The target is a four helix bundle protein from the Patescibacteria group.

Target sequence, possibly one domain of the full protein: MNNSKITLFTDLIVWRRAASSITSNIAEGFGRQTYKEKVQFYYLASGSLTELKNQLFIARDVGYLQPQSYNELNDQLETTHKLLNAFITKTKSFITNSKIKTNSKI

Starting nanobody (VHH), numbered sequentially along the chain like the target: QVQLQESGGGLVQAGGSLRLSCAASGNTRSIFLMGWYRQAPGKEREFVAGIILGRLNYADSVKGRFTISRDNAKNTVYLQMNSLKPEDTAVYYCAAQSSSTKDDYWGQGTQVTVSS

Here is the predicted structure of the unmutated complex.
């Protein structure tokens, strides 16, 4: 597994809610039956990621977060955001088929 | 290109414990979601627990009773299920998502039955 590039491992107390919202929405979307439903949850995850990025920017600006720490966290968030956007784009391309392939419902 | 193999299901009395395992094989690079969903007869599949982007996630109904963990060397996740209740009875499916293939991967499921 590629652990370092796709890990959202920070659990800073100030940002715990936004980080949890990102991963909870990914979990909900993955379990949904239609690609339209999946995409809606993945968009919610993307919105929470944007909120976390804004919170980190503010924390640096007001002095709660040192610039080096901000840079490290923001790089992780940017990598995660690019992954999520690519995943959303691919999932949206399946909407024209209107149904999820349900081979896993055994 | 990812294969998931579950094990550890079975019959247990209420209050008991079970430990589920899911081993991933094949092209397991870039897996960013790995965890468990369950489906009881006549119900929709629901999220149970997962490791998503390196974070542990639990459904509210299992929080405090179930623990997910990972052995990265073996590409395996474990679900320790304690204080089991009859309402936990379901087929439990291992699930994974890879960023490189973007395909959904599911195991074949393992039955967990909790008797009162």
């Amino acid at each position: 597994m590629n652990n370092s590039k796709i890990t959202l491992f920070t659990d800073l107390i100030v940002w715990r809610r936004a980080a949890s919202s990102i991963t909870s929405n990914i979990a909900e979307g993955f379990g949904r039956q239609t690609y339209k439903e999946k995409v809606q949850f993945y968009y919610l995850a993307s919105g929470s990621l944007t909120e976390l990025k804004n919170q980190l920017f503010i924390a640096r600006d007001v002095g709660y977060l040192q610039p080096q720490s901000y840079n490290e966290l923001n790089d992780q968030l940017e990598t995660t955001h690019k992954l999520l956007n690519a995943f959303i784009t691919k999932t949206k391309s399946f909407i024209t088929n209107s149904k999820i392939k349900t081979n896993s419902k055994i | 290109q990812v294969q998931l193999q579950e094990s550890g299901g079975g019959l247990v009395q209420a209050g008991g414990s079970l430990r589920l395992s899911c081993a991933a094989s094949g092209n397991t690079r870039s897996i960013f979601l790995m965890g468990w969903y369950r489906q009881a007869p006549g119900k929709e599949r629901e999220f149970v627990a997962g490791i998503i982007l390196g974070r542990l996630n639990y459904a509210d109904s299992v929080k405090g009773r179930f623990t997910i963990s990972r052995d990265n060397a073996k590409n395996t996740v474990y679900l320790q299920m304690n204080s089991l209740k009859p309402e936990d009875t379901a087929v439990y499916y291992c699930a994974a998502q890879s960023s490189s293939t973007k395909d959904d991967y599911w195991g074949q499921g393992t039955q967990v039955t909790v008797s009162s």

All structures and binding effects described here were computed, not measured.

The binder bearing L33F and K102G was predicted to stick to the target far less well than the starting design. Binder L33, in CDR1, had rested against target F30, and binder K102, in CDR3, had lain across target A86 and F87. The variant could not be placed on the target with confidence, so its new contacts were unknown. One substitution added bulk and the other removed a side chain, and this pairing could not separate their effects.

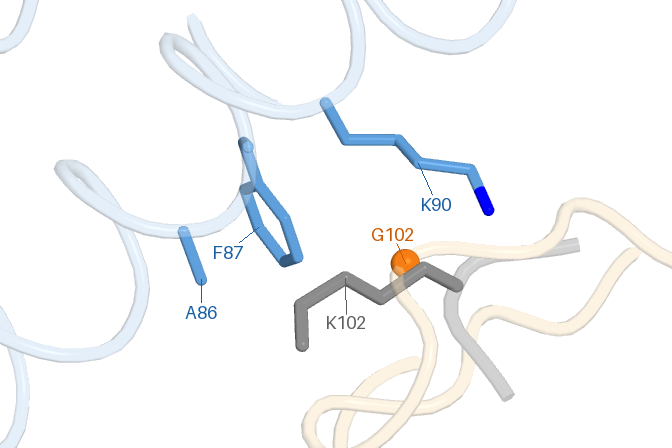
K102G beside target A86, F87 and K90, with the old side chain in gray, the new one in orange and the target's residues in blue. The close-ups each come from a single predicted structure, whose polar contacts are dashed; the text counts only contacts that most of the models share.

S30G with R55G, compared with the starting design, was predicted to reduce affinity sharply. Binder position 30 made no lasting contact as either serine or glycine. Binder R55, in CDR2, had stretched along target A19, S20 and T23 and hydrogen bonded to S20. Glycine kept none of this, and the binder shifted on the target. Losing the arginine was the likelier cause, although either glycine could also have made its loop more flexible.

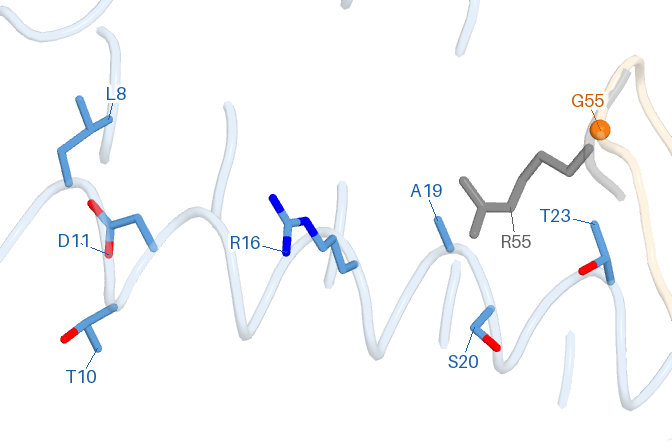
R55G near target A19, S20 and T23.

In silico, the affinity of the variant with R29Y and S30R declined relative to the starting design. Neither of these CDR1 positions in the binder touched the target consistently, before or after, so the contacts did not explain the decline.

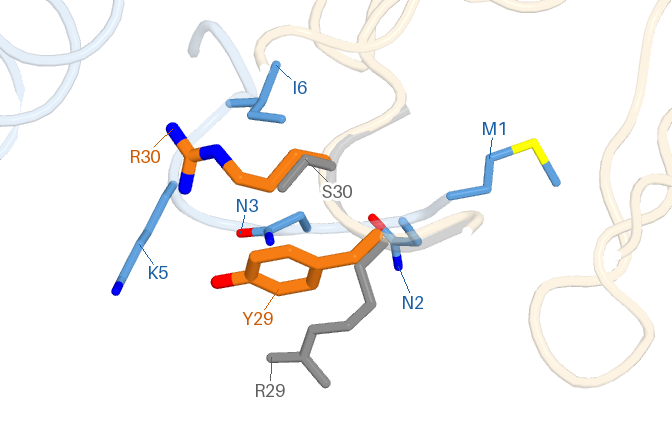
R29Y and S30R near target M1, N2, N3, K5 and I6.

L33W left the binder's predicted hold on the target much looser than that of the starting design. The leucine in CDR1 had met the ring of target F30, whereas the tryptophan variant had no reliable bound arrangement. Tryptophan is also hydrophobic, but its rigid double ring probably needed more room than this spot offered.

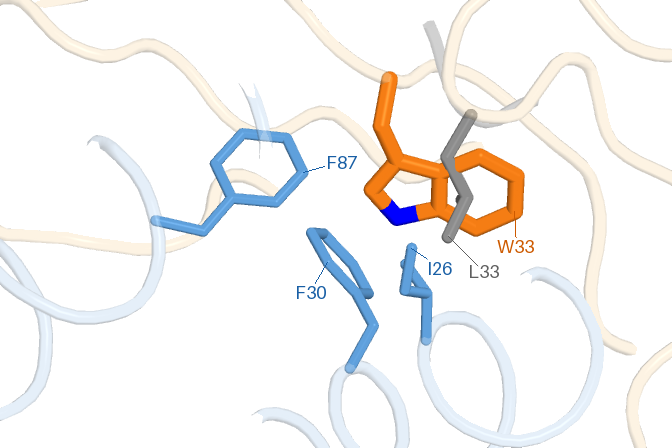
L33W beside target I26, F30 and F87.

The binder bearing L33F alone was expected to stick far more weakly than the starting design. Again, replacing the leucine that touched target F30 left the binder without a dependable placement. L33F was therefore enough to account for the first variant's result, and the effect of K102G remained unknown. Even a single aromatic ring seemed too much at binder position 33.

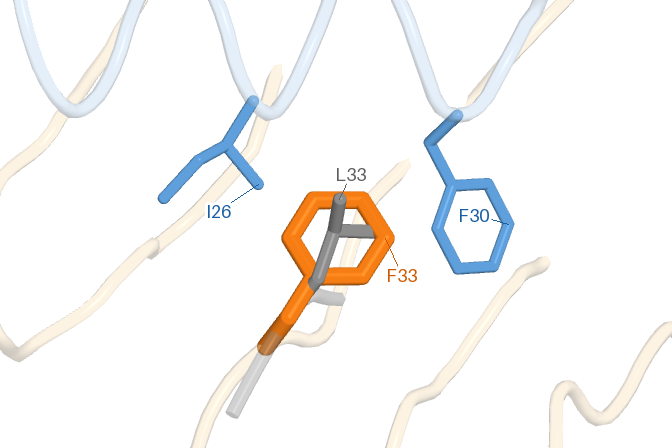
L33F beside target I26 and F30.

D104W, compared with the starting design, was predicted to reduce affinity. Binder D104, in CDR3, had touched target F30 and formed a salt bridge with target K38. Tryptophan gave up that charge pair but spread over target F30, Y35, K38, Y42 and F94, and hydrogen bonded to Y42. A ring would seem well suited to such aromatic surroundings, and the contacts alone did not explain the result. This particular ring may have fitted too awkwardly to repay the lost salt bridge.

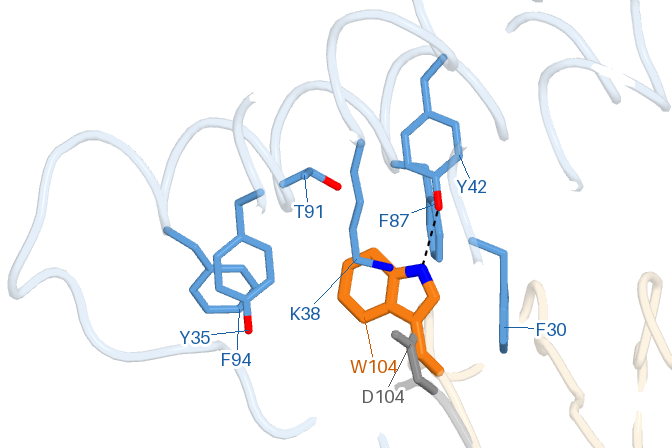
D104W among target F30, Y35, K38, Y42 and F94.

In silico, the N57I variant's affinity fell far below that of the starting design. Binder N57, in CDR2, had lain against target T23 and hydrogen bonded to it. With isoleucine, no trustworthy complex emerged. Its branched, nonpolar side chain cannot make that bond, which suggested that this part of the target helix favored a compact polar partner.

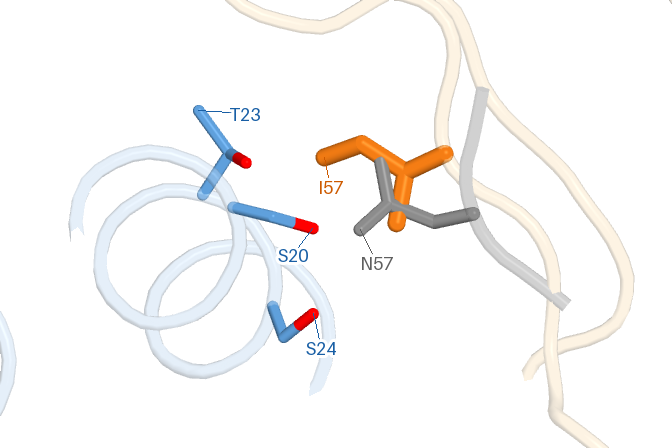
N57I beside target S20, T23 and S24.

R29L with Y105W left the modelled hold on the target looser than that of the starting design. Binder position 29 stayed free of lasting contacts. Binder Y105, in CDR3, had only grazed target F30, and tryptophan lost even that. The binder also shifted, and the salt bridge from its D104 to target K38 disappeared. The larger ring may have disturbed its neighbor in the loop, but neither substitution was tested alone.

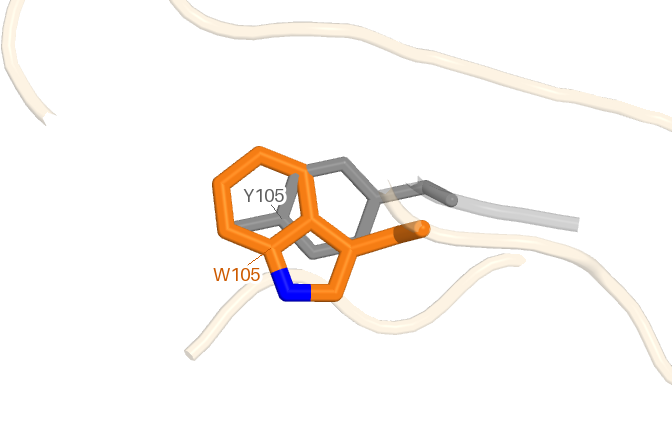
Y105W, with no target residue close enough to be drawn.

The binder bearing K102L was predicted to stick to the target better than the starting design. Like the lysine, the leucine in CDR3 lay against target A86 and F87, but it also touched target K90 and accepted a hydrogen bond from it through the backbone. Leucine plausibly suited the nonpolar patch while removing a positive charge from beside the target's own lysine. K102L was carried forward, making this variant the best design so far.

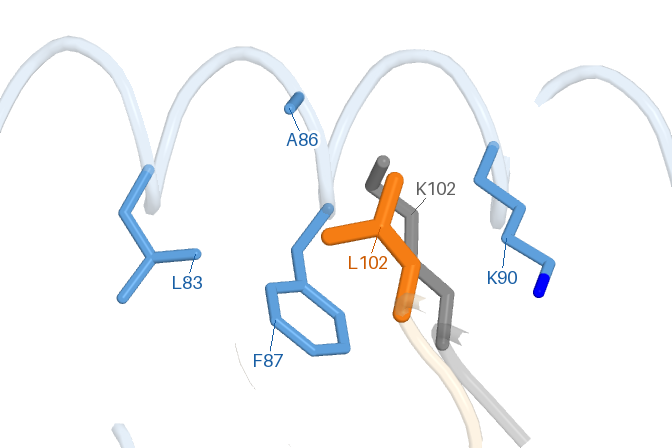
K102L beside target L83, A86, F87 and K90.

A95I, compared with the best design so far, was predicted to reduce affinity greatly. Binder A95, at the base of CDR3, had set its methyl group against target F30. The isoleucine variant could not be positioned with any certainty. As at binder position 33, the space beside F30 appeared too tight for a much larger side chain, however hydrophobic.

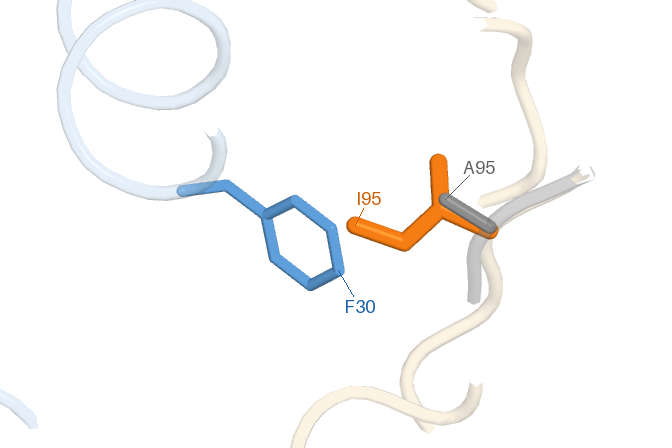
A95I beside target F30, with the variant laid onto the earlier design's pose.

In silico, the affinity of the variant with R29S and Q97A improved over the best design so far. Binder position 29 again had no lasting contact. Binder Q97, in CDR3, had touched target F30 and F87 and hydrogen bonded to target Y42, while alanine kept only the F30 contact. Elsewhere, new hydrogen bonds joined binder R45 to the backbone of target G31 and binder N57 to target S24. A smaller residue at 97 may have let the binder settle more comfortably, but the gain belonged to the pair. Both substitutions were kept alongside K102L.

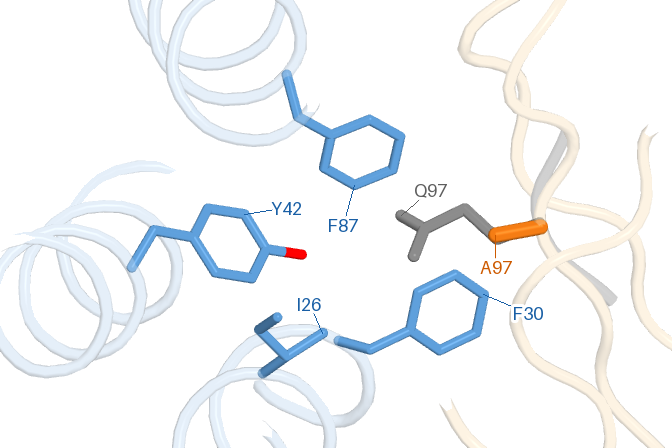
Q97A near target I26, F30, Y42 and F87.

F32I with L33Y left the predicted hold on the target far looser than that of the best design so far. In the binder's CDR1, isoleucine at 32 still met target L83 and F87, and tyrosine at 33 reached target A27 as well as F30. Binder W106 gained contact with target G31, while binder L53 lost contact with target T23. The earlier results with rings at 33 made the tyrosine a likely culprit, although F32I may have contributed.

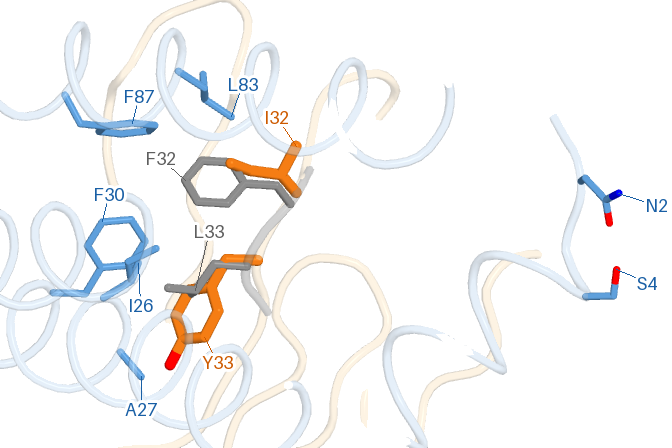
F32I and L33Y near target I26, A27, F30, L83 and F87.

The binder bearing F32A and G54D was expected to stick much less well than the best design so far. Alanine at binder position 32 still touched target L83 but no longer reached target F87. Binder position 54, in CDR2, made no lasting contact in either form. Around them, binder L53 moved from target T23 to L83, binder S99 left L83, and binder R55 lost its hydrogen bond to target S20. A new salt bridge between binder E44 and target R32 did not make up the difference. Either the missing ring or the loss of glycine's flexibility could have unsettled the loops.

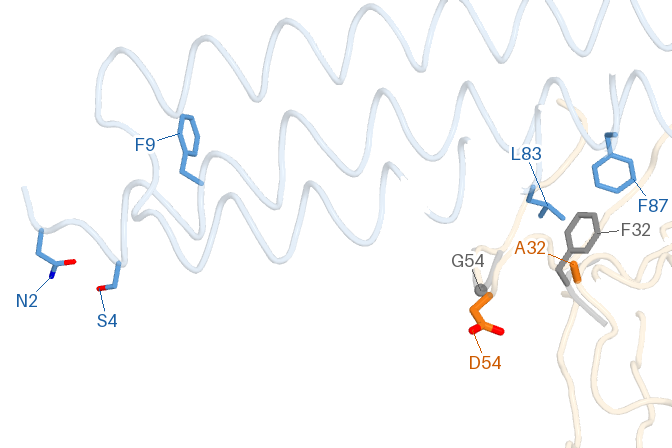
F32A and G54D near target N2, S4, F9, L83 and F87.

I52V, compared with the best design so far, was predicted to roughly preserve affinity. Valine in the binder's CDR2 touched target T23 and I26 just as isoleucine had, and binder N57 gained a hydrogen bond to the backbone of target S24. The two side chains share a branched, nonpolar shape, and the extra carbon seemed to matter little. With no clear gain, I52 was retained.

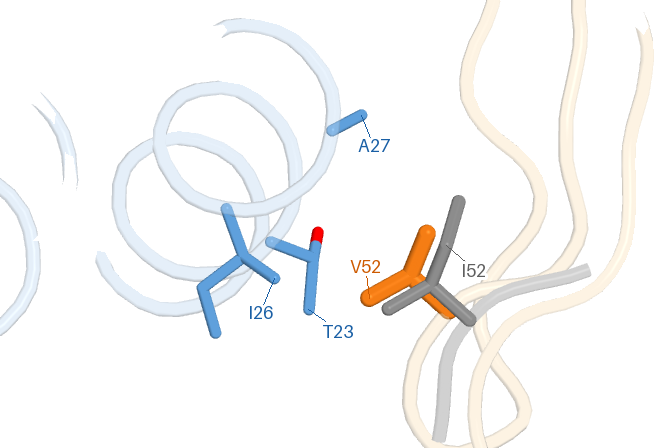
I52V beside target T23, I26 and A27.

In silico, the D104Y variant's affinity improved over the best design so far. In place of the aspartate's contact with target F30 and salt bridge to target K38, tyrosine nestled among target F30, Y35, K38, Y42, F87 and F94 and hydrogen bonded to target Y42 and T91. Binder N57 lost its bond to target S24. Unlike the tryptophan tried earlier, tyrosine reached F87 and T91, so a slimmer ring tipped with a hydroxyl seemed to match this pocket better. The comparison was imperfect, because the binder had changed at nearby positions 97 and 102 in the meantime. D104Y was carried forward.

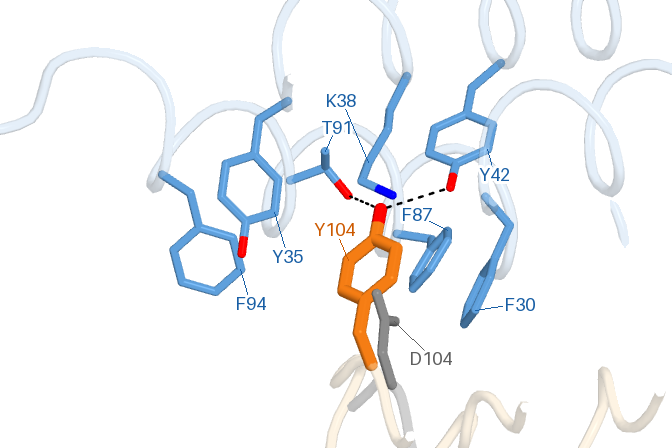
D104Y among target F30, Y35, K38, Y42, F87, T91 and F94.

I52L with Y104D left the modelled hold on the target much looser than that of the best design so far. Leucine at binder position 52 kept target T23 and I26 but lost A27. The restored aspartate touched only target F30 and did not recover its salt bridge. Binder L53, A95 and A97 lost contact with target T23, F30 and F87 respectively, and binder E44 came close to the like charge of target E37, although binder L102 regained a backbone hydrogen bond to target K90. Removing the tyrosine probably explained part of the drop, while the share due to I52L was unknown.

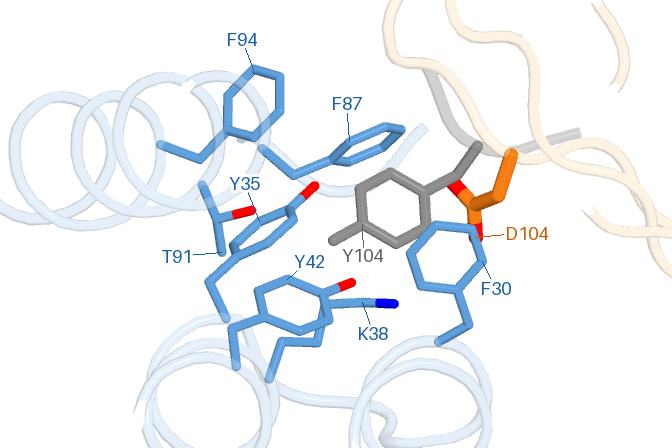
Y104D among target F30, Y35, K38, Y42, F87, T91 and F94.

The binder bearing F32Y was predicted to stick less well than the best design so far. The phenylalanine in CDR1 had touched target L83 and F87, but tyrosine kept only L83, and binder A97 also lost contact with F87. The added hydroxyl found no hydrogen bond partner on the target and may have nudged the ring away from this nonpolar surface.

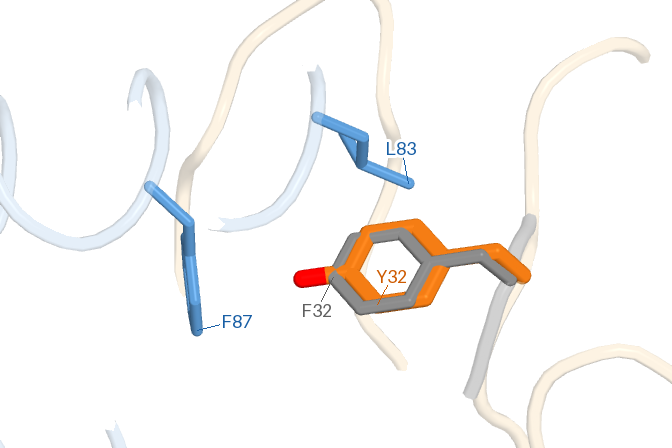
F32Y beside target L83 and F87.

L33V, compared with the best design so far, was predicted to leave affinity about the same. Valine in the binder's CDR1 maintained the contact with target F30, and binder R55 gained contact with target S20. This position thus seemed to tolerate a smaller aliphatic side chain, in contrast to the aromatic ones. L33 was retained.

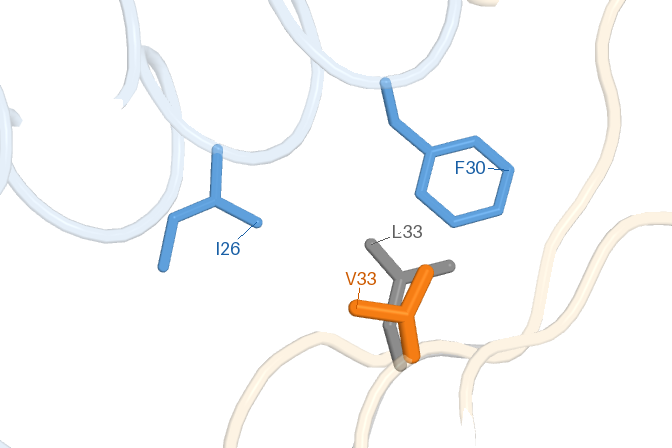
L33V beside target I26 and F30.

The best design overall carried R29S, Q97A, K102L and D104Y. It was predicted to bind far better than the starting design, with a confidently modelled interface.

Final sequence: QVQLQESGGGLVQAGGSLRLSCAASGNTSSIFLMGWYRQAPGKEREFVAGIILGRLNYADSVKGRFTISRDNAKNTVYLQMNSLKPEDTAVYYCAAASSSTLDYYWGQGTQVTVSS

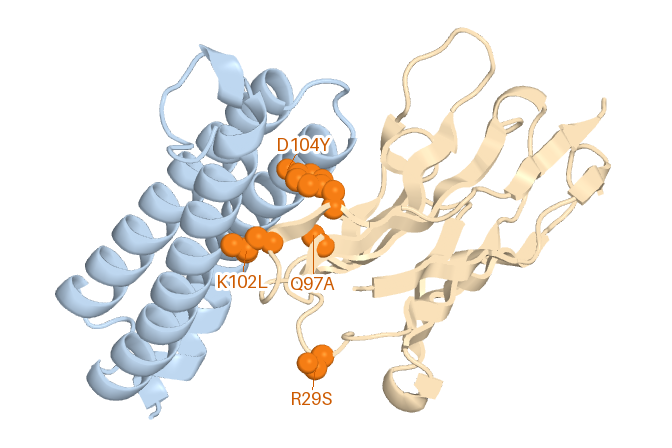
The whole final complex, with the target in pale blue, the binder in pale orange and the side chains that differ from the start as orange spheres.

Taken together, the predictions favored a binder that fitted closely around target F30 and F87. Target F30 was surrounded by binder L33, A95, A97 and Y104, together with framework Y37 and W106. Here the models preferred leucine or valine at 33 and alanine at 95, while alanine at 97 was supported only in combination with R29S. Binder position 104 did best with tyrosine, which filled the aromatic pocket and hydrogen bonded to target Y42 and T91. The surface formed by target L83, A86 and F87 favored nonpolar partners, namely phenylalanine at binder position 32 and leucine at 102, with binder D103 pairing with target K90 alongside. Along the helix bearing target T23, the predictions favored isoleucine or valine at binder position 52, the hydrogen bonding asparagine at 57 and, less certainly, the long arginine at 55.

The predictions argued against aromatic rings at binder position 33, isoleucine at 95 or 57, tyrosine at 32 and, at least in the starting design, tryptophan at 104. Throughout, they favored side chains whose size and polarity matched the site over those that merely touched more of the target.